The target is a DUF4406 domain-containing protein from the Terrabacteria group.

Target sequence: MLLYIAGPVTGIEDDNLPAFEEAARKLRAAGHRAEIPHEFVTAGTWRGAMCQCIGRIAYRWATEPEDAFGLAVLEGWEESRGAKMEKAVAEAMGIPVKTVGEWTEGGKL

Starting nanobody, numbered sequentially rather than by an antibody scheme: QLQLVESGGGLVQAGGSMRLSCAASRNIYYYVVGWHRQAPGKQRELVAKITRIGIDYADSVKGRFTISRDNTKNTVYLQMNSLKVEDTAVYYCAARLGFNSPAYWGQGTQVTVSS

All structures and outcomes here are computed predictions, and none has been tested by experiment.

## Candidate 1

What does R52Y+I53L+S101K do to the starting design?

Prediction: Computed binding goes down sharply. Originally, binder Arg52 hydrogen-bonds to the backbone of target Glu39, binder Ile53 rests on target Phe40 and Thr42, and binder Ser101 hydrogen-bonds to target Asp15. The candidate cannot be placed reliably on the target, so no single swap can be blamed. The starting design remains the baseline, the running best on which each candidate is built.

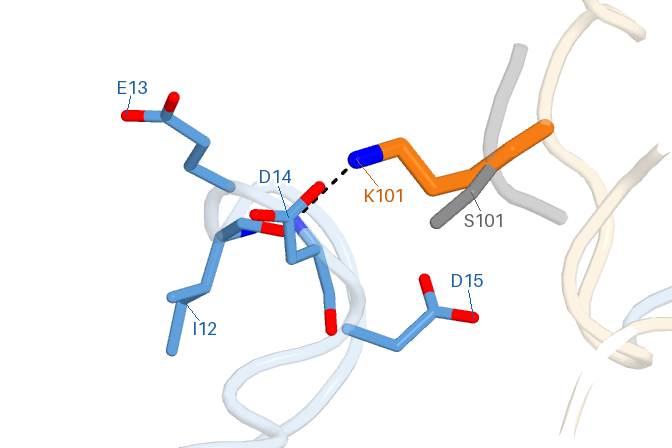
S101K near target Asp14 and Asp15, with the old side chain in gray, the new one in orange and target residues in blue. Throughout, dashed lines are the polar contacts of just the one model drawn; the text follows the consensus of the predictions, so the two can differ.

## Candidate 2

How does I53V fare on its own?

Prediction: The swap is predicted to be neutral. Valine, one carbon smaller than isoleucine, keeps this CDR2 position against target Phe40 but no longer reaches target Thr42. That second contact appears dispensable, and the baseline keeps Ile53.

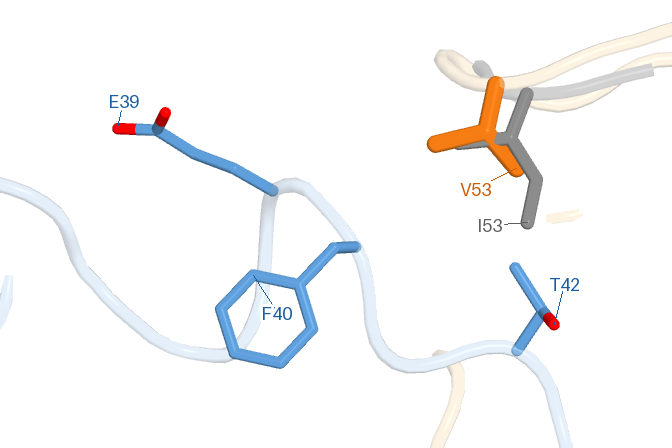
I53V beside target Glu39, Phe40 and Thr42.

## Candidate 3

What follows from Y30A+G98S+S101Y?

Prediction: The combination is strongly deleterious, leaving no dependable model of the complex. Alanine removes the CDR1 ring that lies across target Leu17, Glu21, Ile36, His38 and Glu39. In CDR3, Gly98 forms backbone hydrogen bonds with target Ala43 and Gly44, a close approach that serine might hinder, while Tyr101 may be too large to keep serine's bonds to target Asp15. Any of these could contribute.

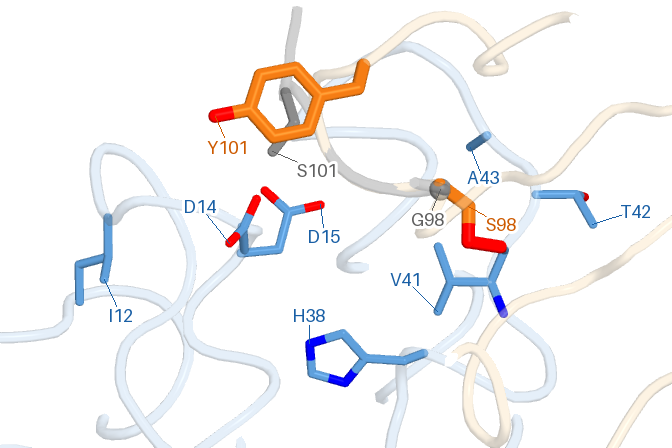
G98S and S101Y with target Asp15, His38, Thr42 and Ala43 nearby.

## Candidate 4

How does the design respond to I53L+F99Y+S101Q?

Prediction: There is a large drop in computed binding, and the binder's position becomes uncertain. Phe99 of CDR3 normally sits among target Val9, Asp15, Pro37, His38, Val41 and Ala49. This largely nonpolar pocket may have no room or partner for tyrosine's hydroxyl, although the other swaps could also be responsible.

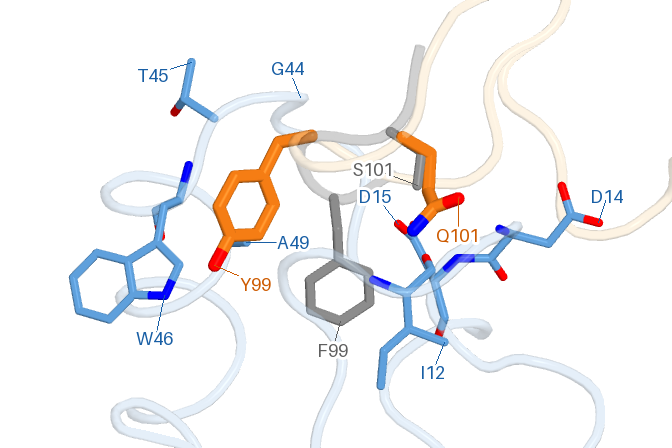
F99Y and S101Q laid onto the baseline's pose, near target Asp15, Gly44 and Ala49.

## Candidate 5

What is the effect of V32I+R52K+L97D?

Prediction: This set is predicted to be highly deleterious. In the baseline, binder Val32 touches target Thr42, binder Arg52 meets target Glu39, and binder Leu97 lies against target Asp14 and Asp15. An aspartate facing that acidic pair would plausibly be repelled, but the candidate gives no trustworthy structure and the swap is not isolated.

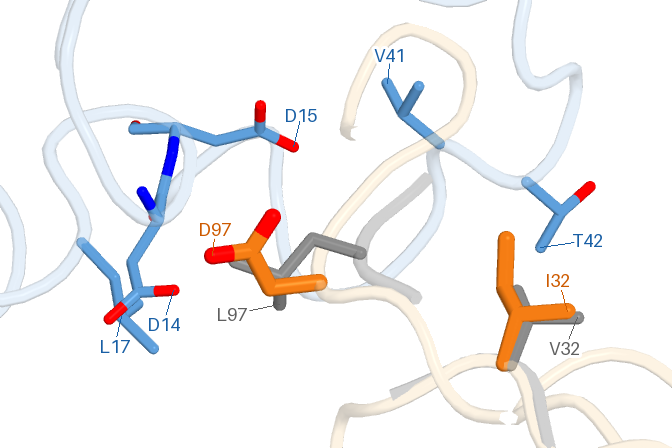
L97D and V32I overlaid on the baseline's pose, with target Asp14, Asp15 and Thr42.

## Candidate 6

Where does R26D+L97M take the design?

Prediction: Computed binding falls steeply, with no clear bound arrangement. Arg26 in CDR1 forms a salt bridge with target Asp14, so reversing its charge could turn attraction into repulsion. Any effect of binder Met97 at the same acidic patch cannot be separated from this.

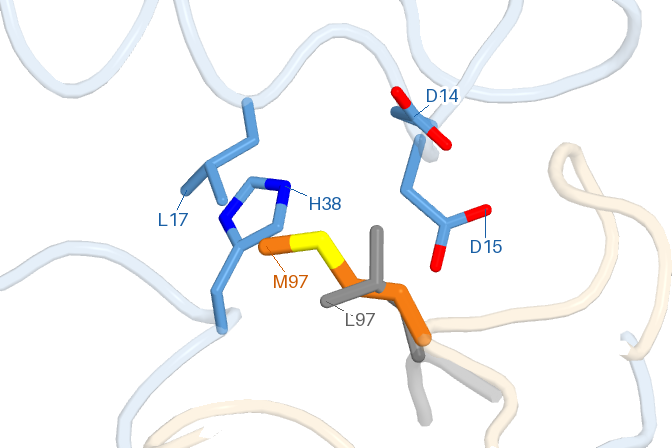
L97M placed on the baseline's pose, beside target Asp14, Asp15 and Leu17.

## Candidate 7

What happens with L97R+N100S?

Prediction: The pair is predicted to be beneficial. Binder Arg97 forms a salt bridge with target Asp15, where leucine offered only nonpolar contact. Binder position 100 merely grazes the target before and after, so the charge pairing is the likelier cause, though unproven.

Elsewhere, binder Ser101 gains a backbone hydrogen bond with target Gly44. The binder also gives up Tyr30's contact with target Glu21, Arg52's hydrogen bond to target Glu39 and Phe99's backbone bond to target Asp15. Both swaps enter the baseline.

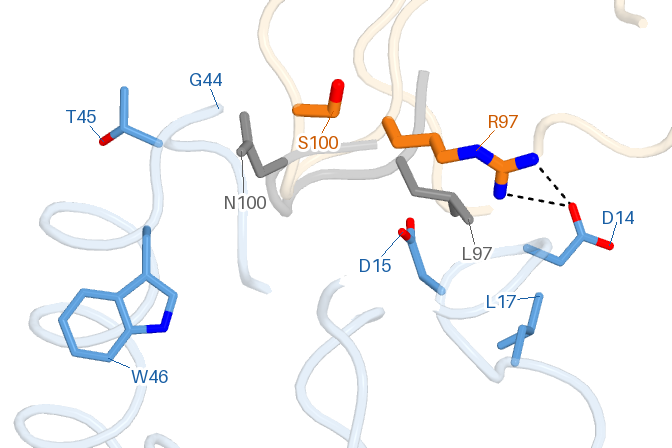
L97R and N100S with target Asp14, Asp15, Gly44 and Thr45.

## Candidate 8

What does R97Y change?

Prediction: Computed binding goes down a long way, and the binder no longer docks convincingly. Tyrosine cannot make arginine's salt bridge with target Asp15. Since uncharged leucine did allow a defined complex, the bulky, rigid ring probably adds a problem beyond the lost charge.

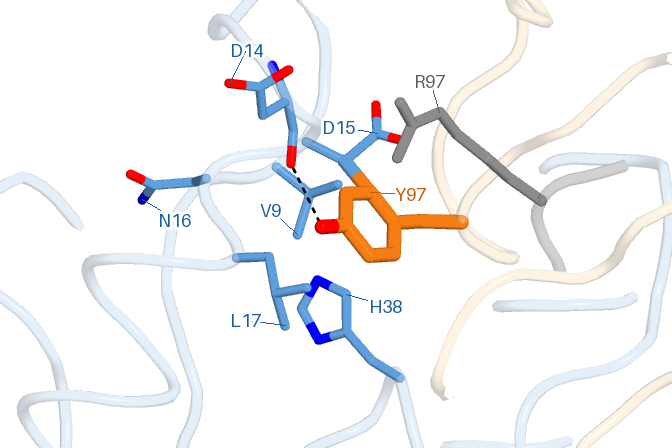
R97Y among target Asp14, Asp15, Leu17 and His38.

## Candidate 9

How does R52N compare with the baseline?

Prediction: Computed binding goes up. Binder Arg52 at this stage only leans on target Glu39, whereas asparagine hydrogen-bonds to that residue's backbone. A short amide may fit this spot with less loss of flexibility than a long arginine. Asn52 is carried forward.

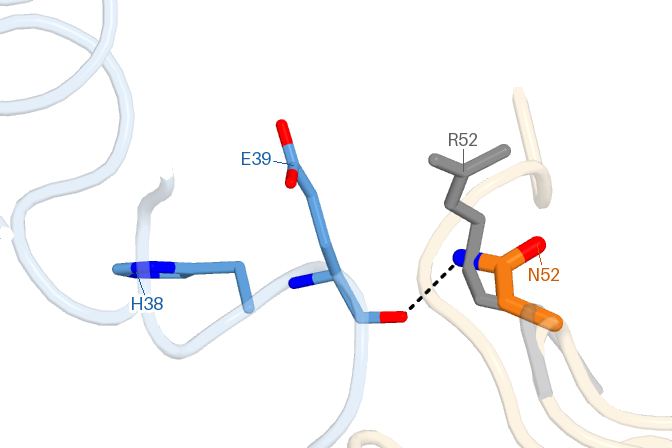
R52N next to target His38 and Glu39.

## Candidate 10

What comes of V32I+N52R+S101P?

Prediction: Together the swaps are strongly deleterious. Binder Ile32 still meets target Thr42, and binder Pro101, like the serine it replaces, only brushes target Gly44. Restoring binder Arg52 trades the hydrogen bond to target Glu39 for simple contact, undoing the previous gain. The larger side chain at binder position 32 may add crowding, but the contacts do not explain the size of the loss, especially as binder Arg97 gains a salt bridge with target Asp14.

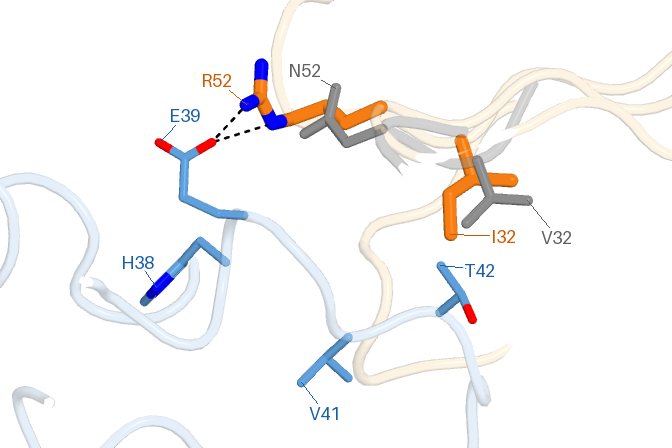
N52R and V32I facing target His38, Glu39, Val41 and Thr42.

## Candidate 11

How does T51V+F99H+S100G turn out?

Prediction: Computed binding drops heavily, and no reliable placement emerges. Valine removes a hydroxyl beside target Thr42, and glycine removes the side chain resting on target Thr45. Histidine puts a smaller, more polar ring where phenylalanine meets target Val9, Pro37 and Val41. Poorer filling of that pocket is a reasonable suspect, though it is not tested separately.

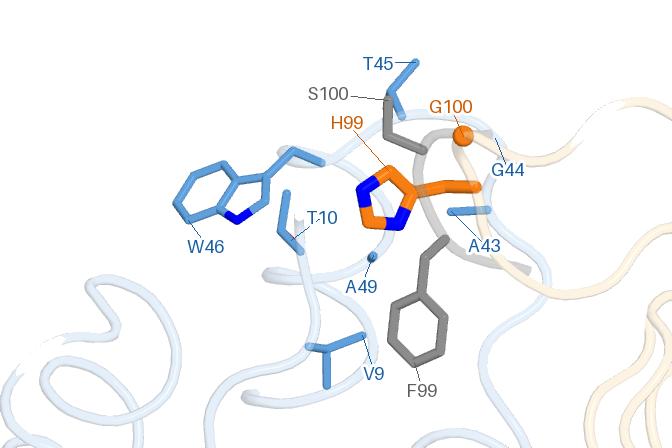
F99H and S100G near target Val9, Gly44, Thr45 and Ala49.

## Candidate 12

What does S101P do by itself?

Prediction: It is predicted to be deleterious. Serine and proline both make only glancing contact with target Gly44, so the contacts offer no explanation. Proline restricts the backbone and lacks an amide hydrogen, which might disturb CDR3 in this sequence context.

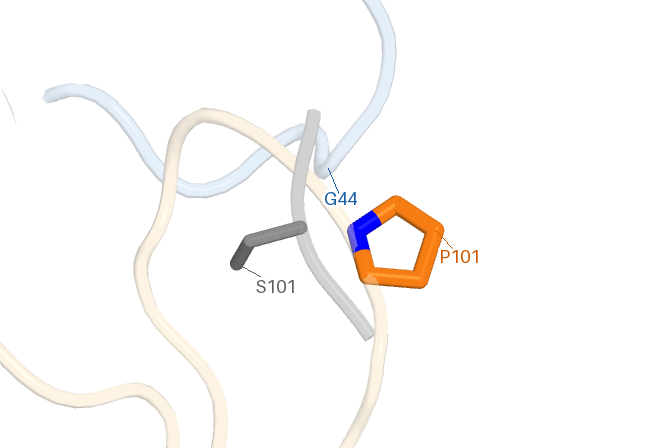
S101P beside target Gly44.

## Candidate 13

What is the outcome of Y30M?

Prediction: Computed binding goes down. Binder Tyr30 covers target Leu17, Ile36, His38 and Glu39, while methionine retains only Leu17 and His38. A slim, flexible chain seems less able to span this surface than a broad aromatic ring.

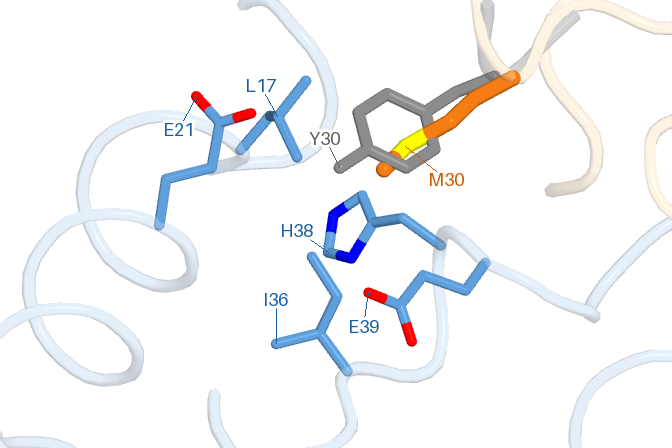
Y30M with target Leu17, Glu21, Ile36, His38 and Glu39.

## Candidate 14

How does R97N affect the complex?

Prediction: The effect is deleterious. Asparagine still reaches target Asp15, but a hydrogen bond replaces arginine's salt bridge and packing. This suggests that polarity alone is a poor substitute for a long, positively charged side chain here.

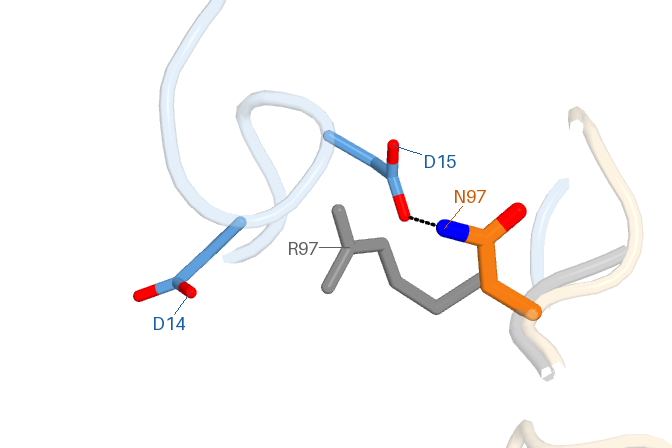
R97N opposite target Asp14 and Asp15.

## Candidate 15

What results from I53V+S101P+P102S?

Prediction: The combination is beneficial, and all three swaps join the baseline. Binder Val53 keeps target Phe40 while losing Thr42, binder Pro101 settles against target Gly44, and binder Phe99 regains contact with target Ala49. Binder position 102 has no lasting contact with either side chain.

I53V alone was neutral on an earlier baseline, and S101P alone was deleterious. Shifting the proline from 102 to 101 may therefore shape CDR3 better than having two in a row, although no candidate isolates P102S.

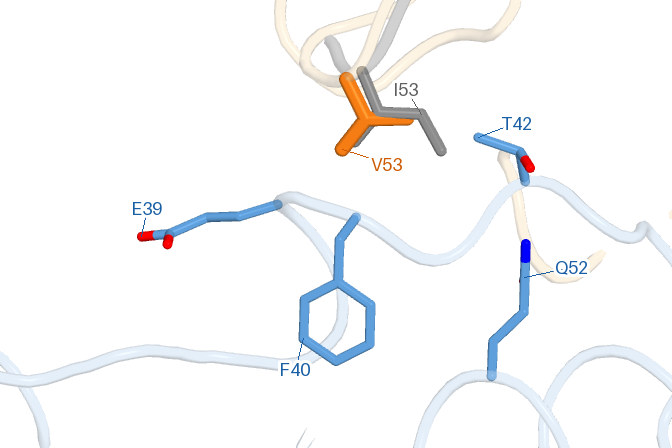
I53V with target Glu39, Phe40, Thr42 and Gln52.

## Candidate 16

How does the baseline take T51N?

Prediction: A steep fall in computed binding follows. Thr51 in CDR2 sits against target Thr42, whereas asparagine only skims that residue and target Phe40. Threonine's compact, branched shape probably provides a fit that the more polar amide cannot reproduce.

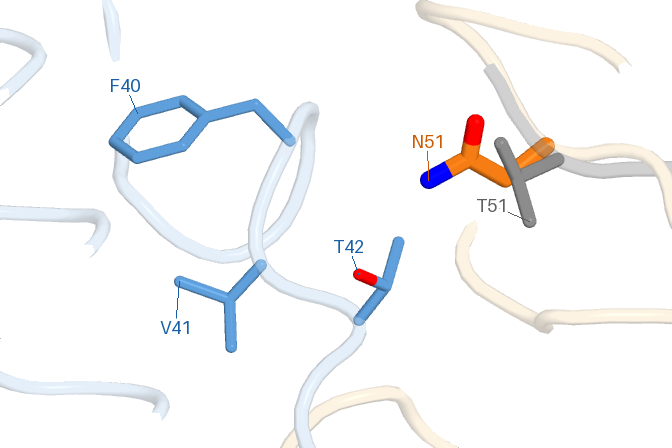
T51N near target Phe40, Val41 and Thr42.

## Candidate 17

What difference does R97P+S100D make?

Prediction: The pair is predicted to be deleterious. Binder Pro97 loses the salt bridge and hardly reaches target Asp15, while binder position 100 stays at the fringe of target Gly44. A hydrogen bond that the baseline now has between binder Tyr30 and target Glu21 also disappears. Losing arginine is the likely cause given the single swaps at 97, but the added negative charge may contribute.

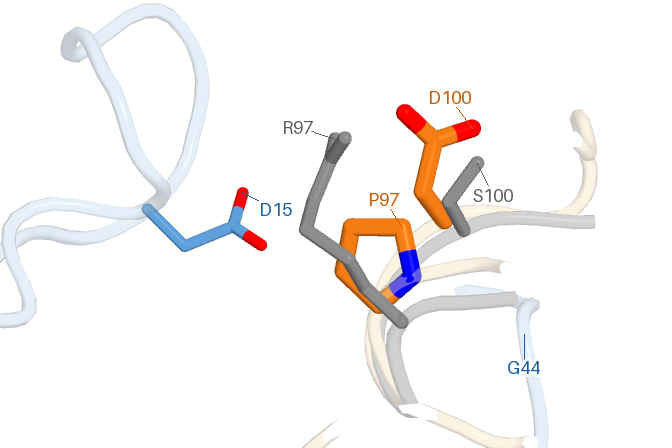
R97P and S100D alongside target Asp15 and Gly44.

## Candidate 18

What happens after Y30K?

Prediction: Computed binding goes down greatly, and the complex is no longer well defined. Lysine offers neither the ring that covers target Leu17 and Ile36 nor the hydroxyl that bonds to target Glu21. Despite the target's nearby glutamates, a positive charge apparently cannot make up for the lost packing.

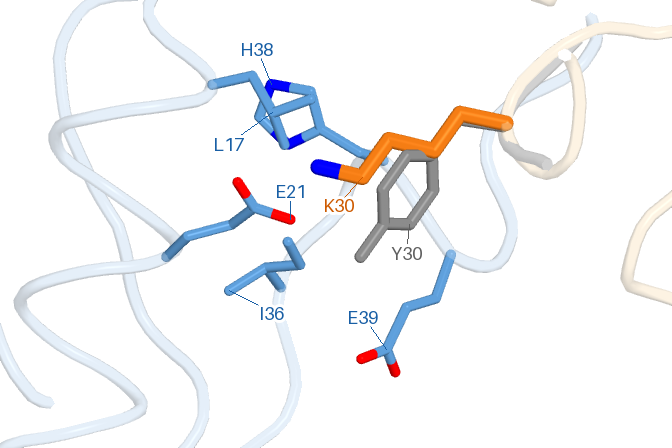
Y30K laid onto the baseline's pose, among target Leu17, Glu21, Ile36, His38 and Glu39.

## Candidate 19

How does N52R+R97L fare?

Prediction: Restoring these two starting residues is deleterious. Binder Asn52 by now only grazes target His38 and Glu39, and arginine adds packing, a hydrogen bond and a salt bridge with the latter. Binder Phe99 also gains a backbone bond to target Asp15 and contact with target Cys53.

Against this, binder Leu97 lies on target Asp14 and Asp15 without a salt bridge, and binder Tyr30 loses its bond to target Glu21. These losses seem to outweigh the added contacts, and the baseline stands.

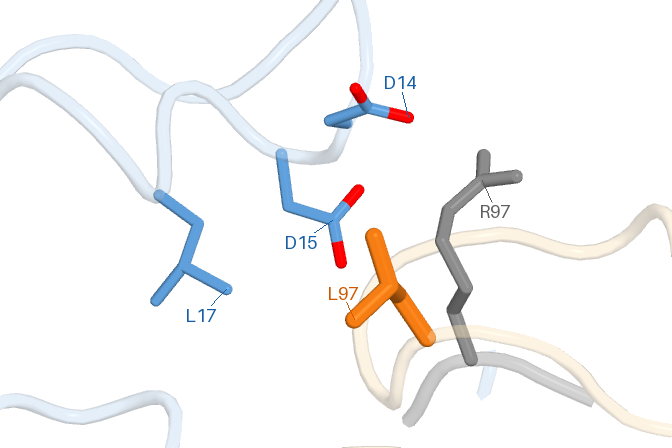
R97L beside target Asp14, Asp15 and Leu17.

## The resulting design

Which design comes out best overall?

Candidate 15 does, carrying R52N+I53V+L97R+N100S+S101P+P102S relative to the start. Its predicted binding is far better than the starting nanobody's, and its interface is modelled with moderate confidence.

Final sequence: QLQLVESGGGLVQAGGSMRLSCAASRNIYYYVVGWHRQAPGKQRELVAKITNVGIDYADSVKGRFTISRDNTKNTVYLQMNSLKVEDTAVYYCAARRGFSPSAYWGQGTQVTVSS

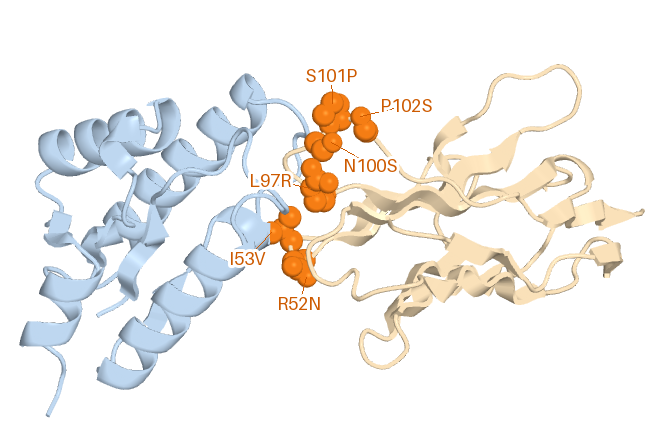
The whole final complex, with the target in pale blue, the binder in pale orange and side chains that differ from the start as orange spheres.

What does this target want from a binder?

The predictions favor two aromatic anchors and a well-placed positive charge. Binder Tyr30 spans target Leu17, Ile36, His38 and Glu39 and hydrogen-bonds to Glu21; methionine and especially lysine do worse. Binder Phe99 fills the pocket around target Val9, Pro37, Val41 and Ala49, though its replacements lose only in combination with other swaps. At binder position 97, arginine paired with target Asp15 is the best residue tried.

Along the target stretch from Glu39 to Gly44, the favored design relies on compact side chains and backbone bonds. Binder Val32 and Thr51 rest on target Thr42, whose backbone accepts a hydrogen bond from binder Arg96, and binder Gly98 pairs with the backbone of target Ala43 and Gly44. On the binder, asparagine is preferred to arginine at 52, and valine or isoleucine serves at 53. Proline at 101 is favored only in the company of P102S and I53V.

The predictions argue against removing the binder's ring at 30, placing asparagine at 51, or giving up Arg97, particularly for tyrosine. More tentatively, they discourage polar rings at binder position 99 and acidic side chains facing target Asp14 and Asp15.